Side-chain changes in a nanobody against S-adenosylmethionine decarboxylase proenzyme 2

The starting design is a 125-residue nanobody (VHH) that sits with its three CDR loops against a mostly helical patch of S-adenosylmethionine decarboxylase proenzyme 2. None of these binders has been made or assayed, so every structure and outcome here is computed rather than measured.

Target sequence: MEYSTFGKHIIVDLWGVDFSLLDDMYFLEHHLIHAADLSGAHVLNVSTKEFDPHGVTVLVLLSESHLSIHTYPEQNFAAIDCYTCGTTVEPQIAIDYIVSILKPNEMHIRRLIRGIGEIVNTD

Starting nanobody: DVQLVESGGGLVNPGGSLRLSCAASGRTSSNGFMGWFRQAPGKEREFVVAIYGSGTTEDAVSLEGRFTISRDNAKNTVYLQINSLRPEDTAVYYCASEGGRRGVSIRSVDAYRYWGQGTLVTVSS

Predicted complex (target, then binder):
């Protein structure tokens, strides 16, 4: 059976990221767009919100689904997910780039396959 | 609503150094990004360096790290330090401030709404 609904989903928690990076809306927005481009995805739109007193959310809408980050600067923490459909986009490339610019002390990651009748962890 | 004034341009010998200044006034934002671009005769304006509100910087790889941006928020001033000057660095240098199109690279002129008048740097041959 062929699955047109096939997708890869990577969920990442980053700890120990510098406060100033996690509270910089333009820095995060620009680098998430670049991360998506590197992965082979096509960026359609970006939605970014700064929260009071701190924190940033960036949602990058892709032809192939999405890439997002939610930051908690006071906790030096960021939550990231990248969901891509099909086989031509490599979401791990986007994650690796974001990790290289945020330089966390600790990372927790889950890699999932979706749209095949169940959700499968491929770690 | 933001006014940018560059200064510090001039004639320099190859291998020399120069520091450009960009004084900002008006509705400035300490959390915004600023950048430097340059334009040589007959060429399009090209990205040189930029600085985010966090202090993180980006530079054009082709310039081999010879160009450094810094910011003094108390003076609302951004600086461009240019080292190891070469004749090909001859250009008008422009300071730019955010407020342009969202969702584009900080390296794109389209990311910037406000521009200074430019300051000419001439490197003798």
């Amino acid at each position: 059976m062929e699955y047109s609904t096939f997708g890869k989903h990577i969920i990442v928690d980053l700890w120990g990221v510098d406060f100033s990076l996690l509270d910089d809306m333009y820095f995060l927005e620009h680098h998430l767009i670049h991360a998506a481009d590197l992965s082979g995805a096509h960026v359609l739109n970006v939605s970014t919100k700064e929260f009071d007193p701190h924190g940033v959310t960036v949602l990058v809408l892709l032809s192939e689904s999405h890439l997002s980050i939610h930051t908690y600067p006071e906790q030096n923490f960021a939550a990231i997910d990248c969901y891509t459909c099909g086989t031509t986009v490599e979401p791990q490339i986007a994650i690796d780039y974001i990790v290289s610019i945020l330089k966390p002390n600790e990372m927790h990651i889950r890699r999932l396959i979706r749209g095949i009748g169940e959700i499968v962890n491929t770690d | 609503d933001v006014q940018l004034v560059e200064s510090g341009g001039g004639l320099v010998n190859p291998g020399g150094s120069l520091r450009l200044s960009c004084a900002a006034s008006g509705r400035t934002s300490s959390n915004g990004f600023m950048g430097w671009f340059r334009q040589a005769p007959g060429k399009e304006r090209e990205f040189v360096v930029a600085i985010y509100g966090s202090g993180t910087t980006e530079d054009a790889v082709s310039l081999e790290g010879r160009f450094t941006i810094s910011r003094d928020n108390a003076k609302n001033t951004v600086y461009l330090q240019i080292n190891s000057l070469r004749p090909e660095d001859t250009a008008v240098y422009y300071c730019a401030s955010e407020g342009g199109r969202r969702g584009v690279s900080i390296r794109s002129v389209d990311a910037y709404r406000y521009w200074g008048q430019g300051t000419l740097v001439t490197v003798s041959s």

Numbering runs sequentially along each chain, with no antibody scheme applied. The target presents Y26, F27, E29, H30 and H31 on a helix, with D24 in a loop just before it. The nanobody's CDR2 stretches from target S20 and D24 across to H31, F33 of CDR1 rests against Y26 and H30, and CDR3 meets Y26, E29 and H30. Every change below is in the nanobody, and each step builds on the running best and is compared with it.

Step 1. T56I leaves predicted binding about the same. In CDR2, T56 lies against target F27, and isoleucine keeps that contact while also reaching target L21. A greasier side chain looks reasonable beside these two hydrophobic residues, but the extra contact brings no clear benefit, so T56 stays.

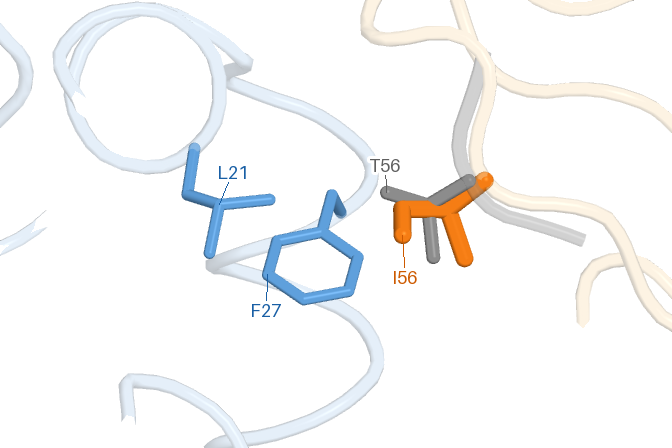
T56I beside target L21 and F27, with the old side chain in gray, the new one in orange and target residues in blue. In every panel, a dashed line is a polar contact in that particular model; some don't hold up in repeat predictions, and the text doesn't count them.

Step 2. R102Y is a large predicted loss. R102, in CDR3, forms a salt bridge with target E29, which neutral tyrosine cannot replace. The variant has no reliable pose, so its contacts are unknown, but the missing charge pair is a plausible cause. Arginine is kept.

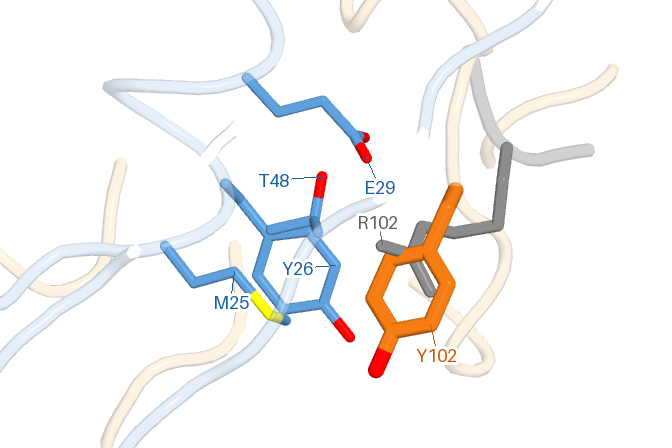
R102Y with target M25, Y26, E29 and T48.

Step 3. With F33M, computed binding goes up. F33 in CDR1 touches both target Y26 and H30, whereas methionine touches only Y26, and nanobody E58 also loses its hydrogen bond to target H31. The contacts alone don't explain the gain, though a flexible chain may fit beside Y26 more easily than a rigid ring. F33M joins the running best.

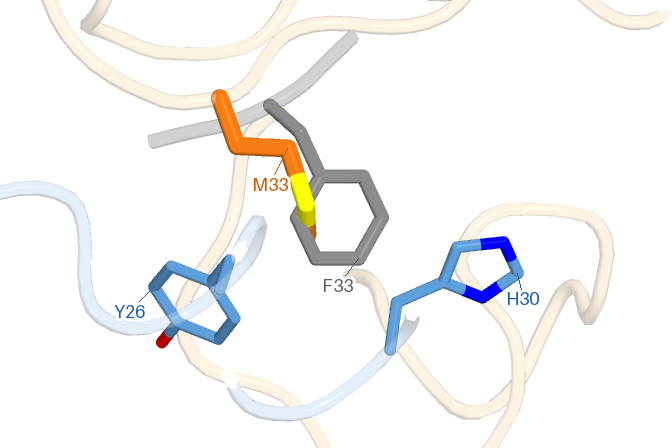
F33M with target Y26 and H30.

Step 4. The I106L variant is predicted to bind more weakly. Both isomers lie against target H30 from CDR3, so the contact partner is unchanged. Isoleucine branches closer to the backbone, which may suit the local shape better, and it stays.

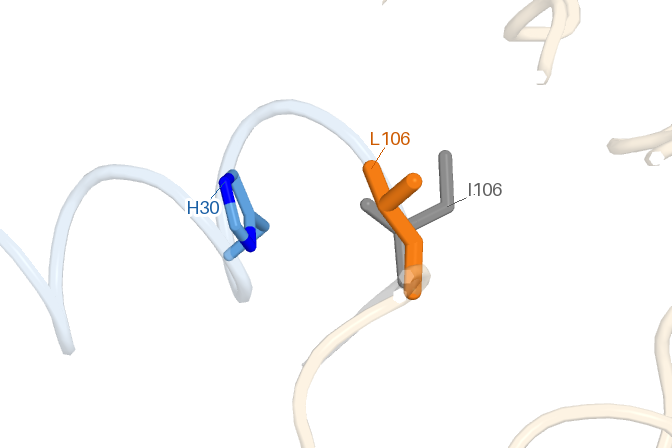
I106L next to target H30.

Step 5. G103S makes predicted binding much weaker. G103 in CDR3 hydrogen-bonds to target E29 through its backbone, and the serine variant cannot be placed on the target with confidence. Glycine allows backbone angles that other residues find costly, so even a small side chain might disturb this loop. The change is dropped.

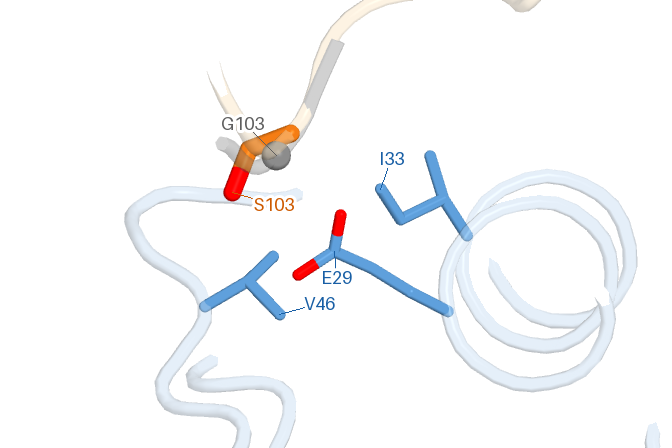
G103S with target E29, I33 and V46.

Step 6. E58K is far inferior by the score. In the running best, E58 of CDR2 hydrogen-bonds to target H30. Lysine reverses the charge and cannot accept a hydrogen bond from histidine, which may be the trouble, although the pose is too uncertain to confirm it. E58 remains.

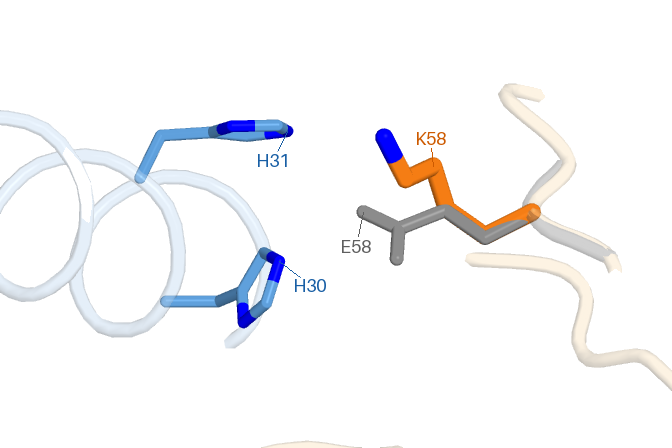
E58K laid onto the earlier design's pose, with target H30 and H31.

Step 7. S54N gives a large predicted gain. S54 in CDR2 already touches target S20 and D24, and hydrogen-bonds to D24 through both backbone and side chain. Asparagine retains all of this and extends to target L21 and F27. Elsewhere, nanobody Y52 gains a hydrogen bond to H30, and E58 regains one to H31. The amide seems to fill more space while still giving the aspartate a polar partner. It is carried forward.

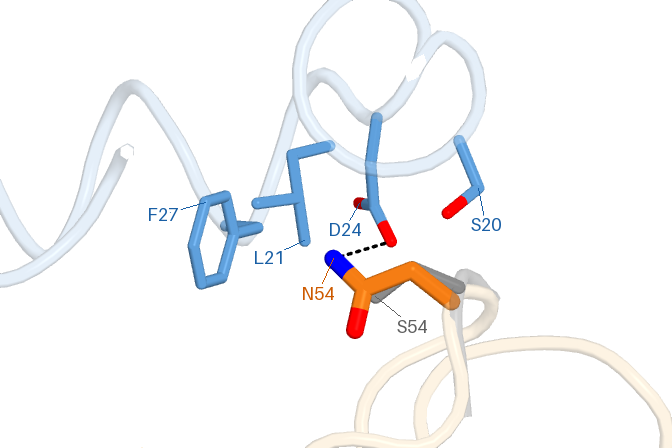
S54N among target S20, L21, D24 and F27.

Step 8. After Y52F, predicted binding is stronger. This CDR2 ring sits against target Y26, F27 and H30 either way, but removing the hydroxyl removes its hydrogen bond to H30. Nanobody E58 now leans on H30 and loses its bond to H31. A likely reading is that the ring does the useful work, and the hydroxyl doesn't repay the cost of shedding water. F52 enters the running best.

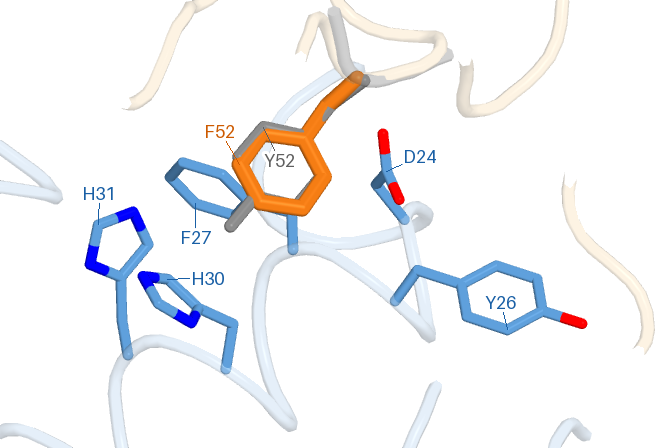
Y52F with target D24, Y26, F27, H30 and H31.

Step 9. G32L and R107Y together are superior by the score. Position 32 in CDR1 makes no lasting target contact as either residue. In CDR3, R107 only grazes target H30, while tyrosine settles against it, and nanobody E58 loses its hydrogen bond to H30. Ring-to-ring contact is an appealing explanation, but L32 could act indirectly, and neither change is tried alone. Both are carried forward.

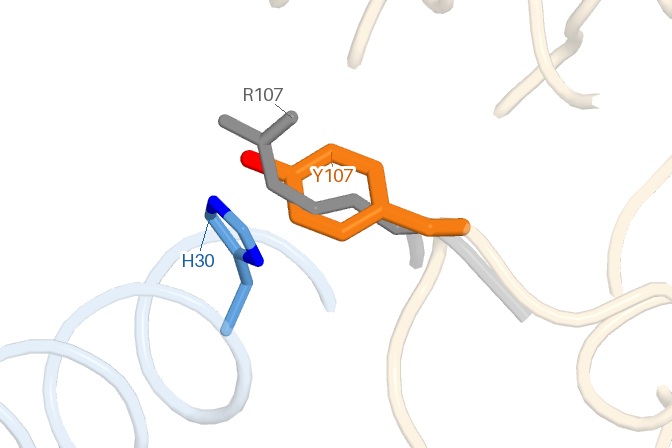
R107Y beside target H30.

Step 10. Pairing G53T with N54L sends computed binding sharply down. Both CDR2 positions keep their backbone hydrogen bonds to target D24. Leucine, however, loses the side-chain bond to D24, and it trades target L21 and F27 for D23, putting a hydrophobic group beside two acids. Nanobody E98 gains a hydrogen bond to Y26, while E58 slips off H30. The lost amide is a natural suspect, but T53 may share the blame. Neither is kept.

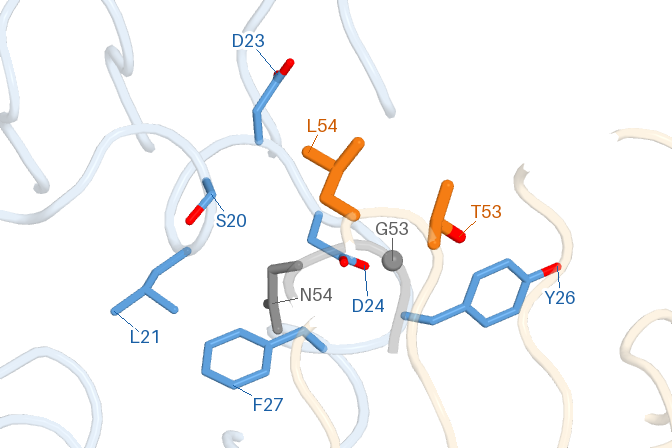
N54L and G53T with target S20, L21, D23, D24, Y26 and F27.

Step 11. The G99F variant is predicted to bind much more weakly. G99 in CDR3 only brushes target Y26, and phenylalanine does no more despite its size. The contacts offer no explanation, though the ring might strain the loop. Glycine stays.

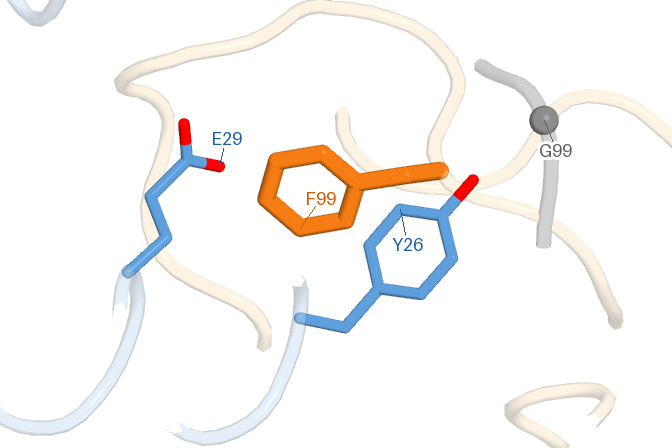
G99F near target Y26 and E29.

Step 12. G99M brings a large predicted loss. Methionine likewise makes only glancing contact with target Y26, while nanobody R102 picks up a contact with target T48. With both a rigid and a flexible side chain faring badly, position 99 probably needs to be small or to keep glycine's backbone freedom. The running best is unchanged.

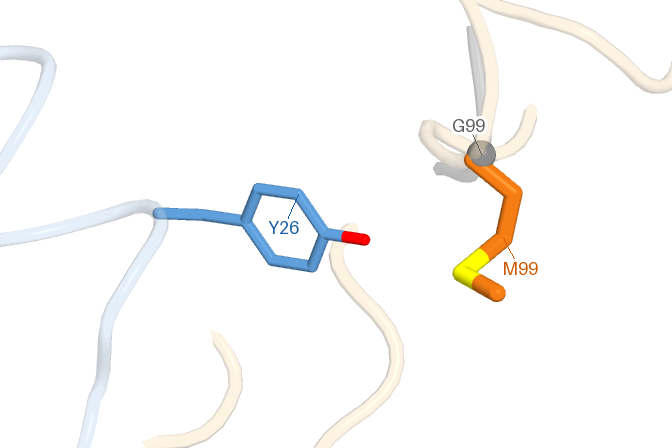
G99M near target Y26.

Step 13. With G103T, predicted binding is much weaker. The backbone hydrogen bond to target E29 disappears, and threonine touches target N45 instead. Nanobody I106 gains a backbone hydrogen bond to H30, but N54 loses L21 and E58 loses H30. Those effects in CDR2 suggest that a change in CDR3 shifts how the whole nanobody sits. G103 is retained.

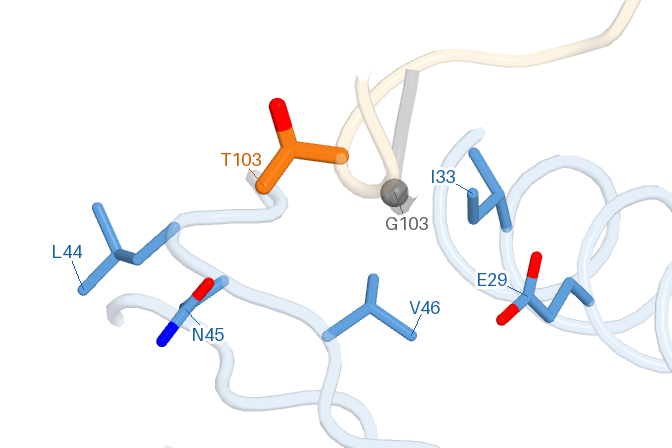
G103T with target E29, I33, L44, N45 and V46.

Step 14. E58N is inferior by the score. Glutamate at this stage rests against target H30, and the shorter, neutral asparagine hydrogen-bonds to it. Taken with E58K, this suggests that a negative charge near H30 and H31 matters more than any one hydrogen bond. Glutamate stays.

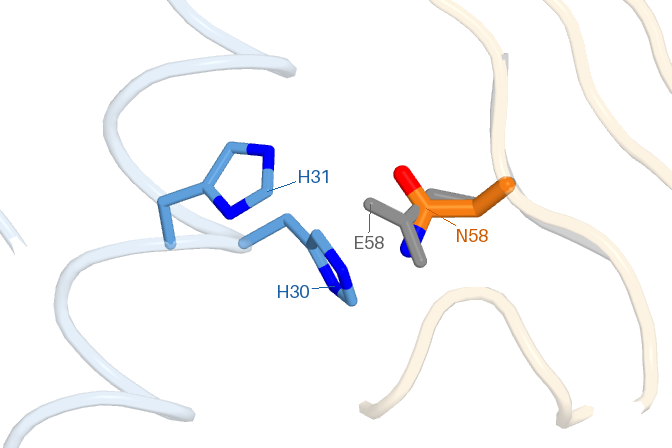
E58N with target H30 and H31.

Step 15. F52Y lowers computed binding. The ring still meets target Y26, F27 and H30, but the restored hydroxyl makes no hydrogen bond to the target. Nanobody E58 regains its bond to H31, and T56 loses touch with F27. This agrees with step 8 in favoring the plain ring, so F52 remains.

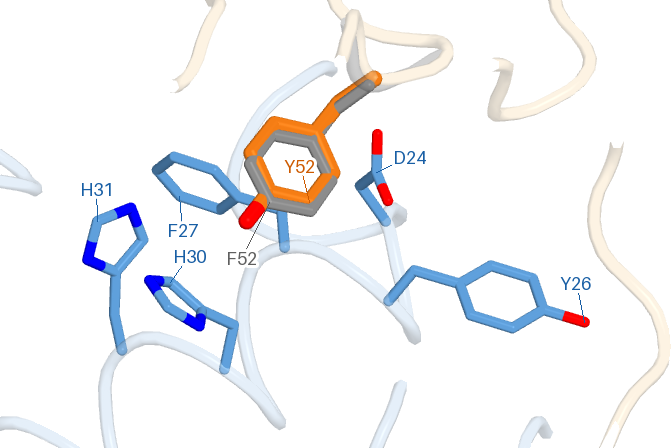
F52Y with target D24, Y26, F27, H30 and H31.

Step 16. E98S makes no real difference to predicted binding. Glutamate and serine both contact target Y26 from CDR3, which implies that neither charge nor length counts for much here. The running best keeps E98.

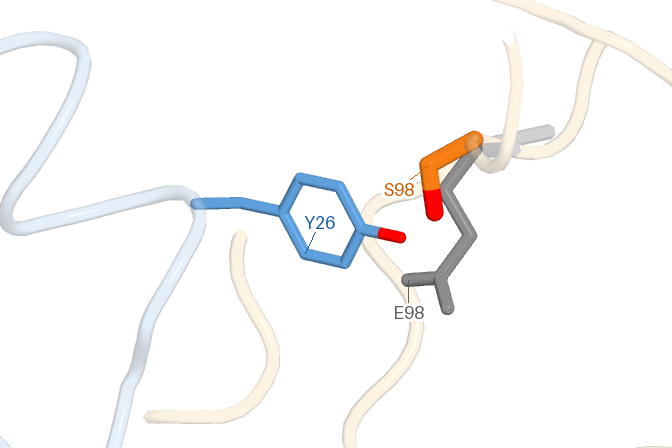
E98S next to target Y26.

Step 17. F52H combined with R102I is a large predicted loss, with no trustworthy pose. Histidine puts a more polar ring where F52 meets target Y26, F27 and H30. Isoleucine replaces an arginine that now lies along Y26 as well as pairing with E29. Earlier steps give reason to suspect both changes, but their effects cannot be separated, and both are discarded.

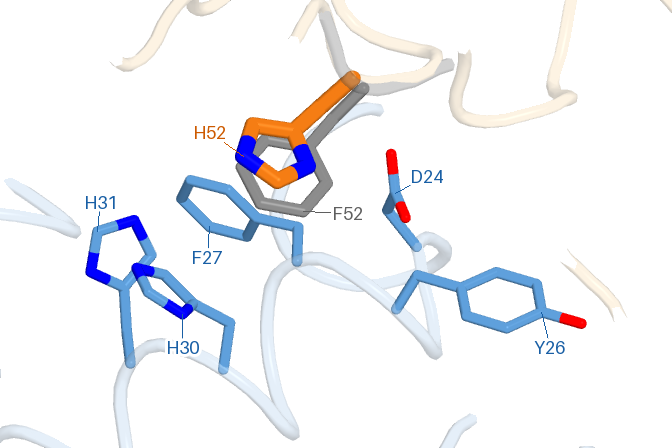
F52H laid onto the earlier design's pose, with target D24, Y26, F27, H30 and H31.

Step 18. The G103W variant is predicted to bind more weakly. Tryptophan reaches target N45 and the strand residue V46, but the backbone hydrogen bond to E29 is gone. The loss is smaller than with serine or threonine, so bulk alone is not the explanation. Perhaps any side chain disturbs the glycine's backbone geometry, and the large ring recovers a little through new contacts. G103 stays.

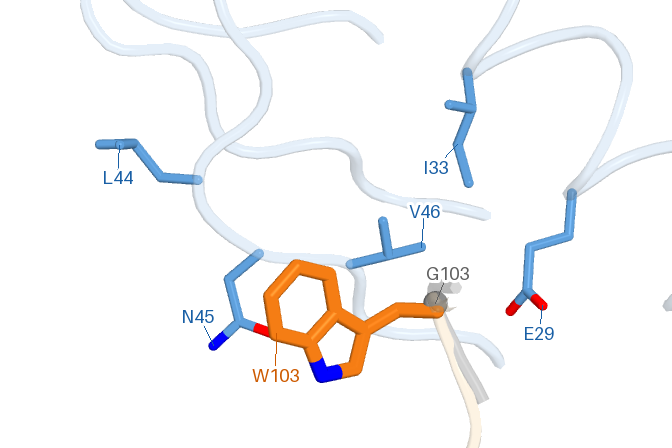
G103W with target E29, I33, L44, N45 and V46.

The best design overall is the one from step 9, carrying G32L, F33M, Y52F, S54N and R107Y. Its predicted binding is far stronger than that of the starting design, and its interface is modelled with confidence.

Final nanobody: DVQLVESGGGLVNPGGSLRLSCAASGRTSSNLMMGWFRQAPGKEREFVVAIFGNGTTEDAVSLEGRFTISRDNAKNTVYLQINSLRPEDTAVYYCASEGGRRGVSIYSVDAYRYWGQGTLVTVSS

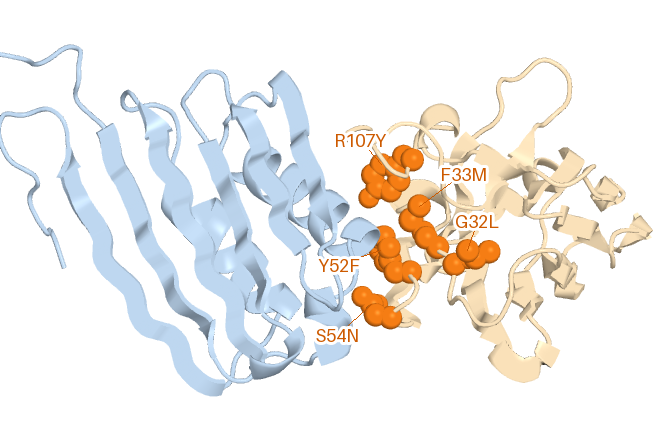
The whole final complex, with the target in pale blue, the nanobody in pale orange and side chains that differ from the start as orange spheres.

For this target, the predictions favor a binder that covers the helical rings Y26, F27 and H30 with mostly nonpolar groups, and supplies polar partners for D24 and E29. On the nanobody, that means phenylalanine at 52 against all three rings, methionine at 33 against Y26, and isoleucine at 106 against H30. Y107 also meets H30, though its predicted benefit is seen only together with L32. Target D24 is best served by asparagine at 54 alongside the backbone of G53, and target E29 by arginine at 102 and the backbone of G103. Glutamate is preferred at 58, near the target's histidines, while positions 56 and 98 each tolerate the one alternative tried.

The predictions argue against replacing G99 or G103, removing the charge at 58 or 102, restoring the hydroxyl at 52, or combining T53 with L54. They also warn against judging a change by its new contacts alone, since several variants here add a contact or hydrogen bond and still lose computed binding.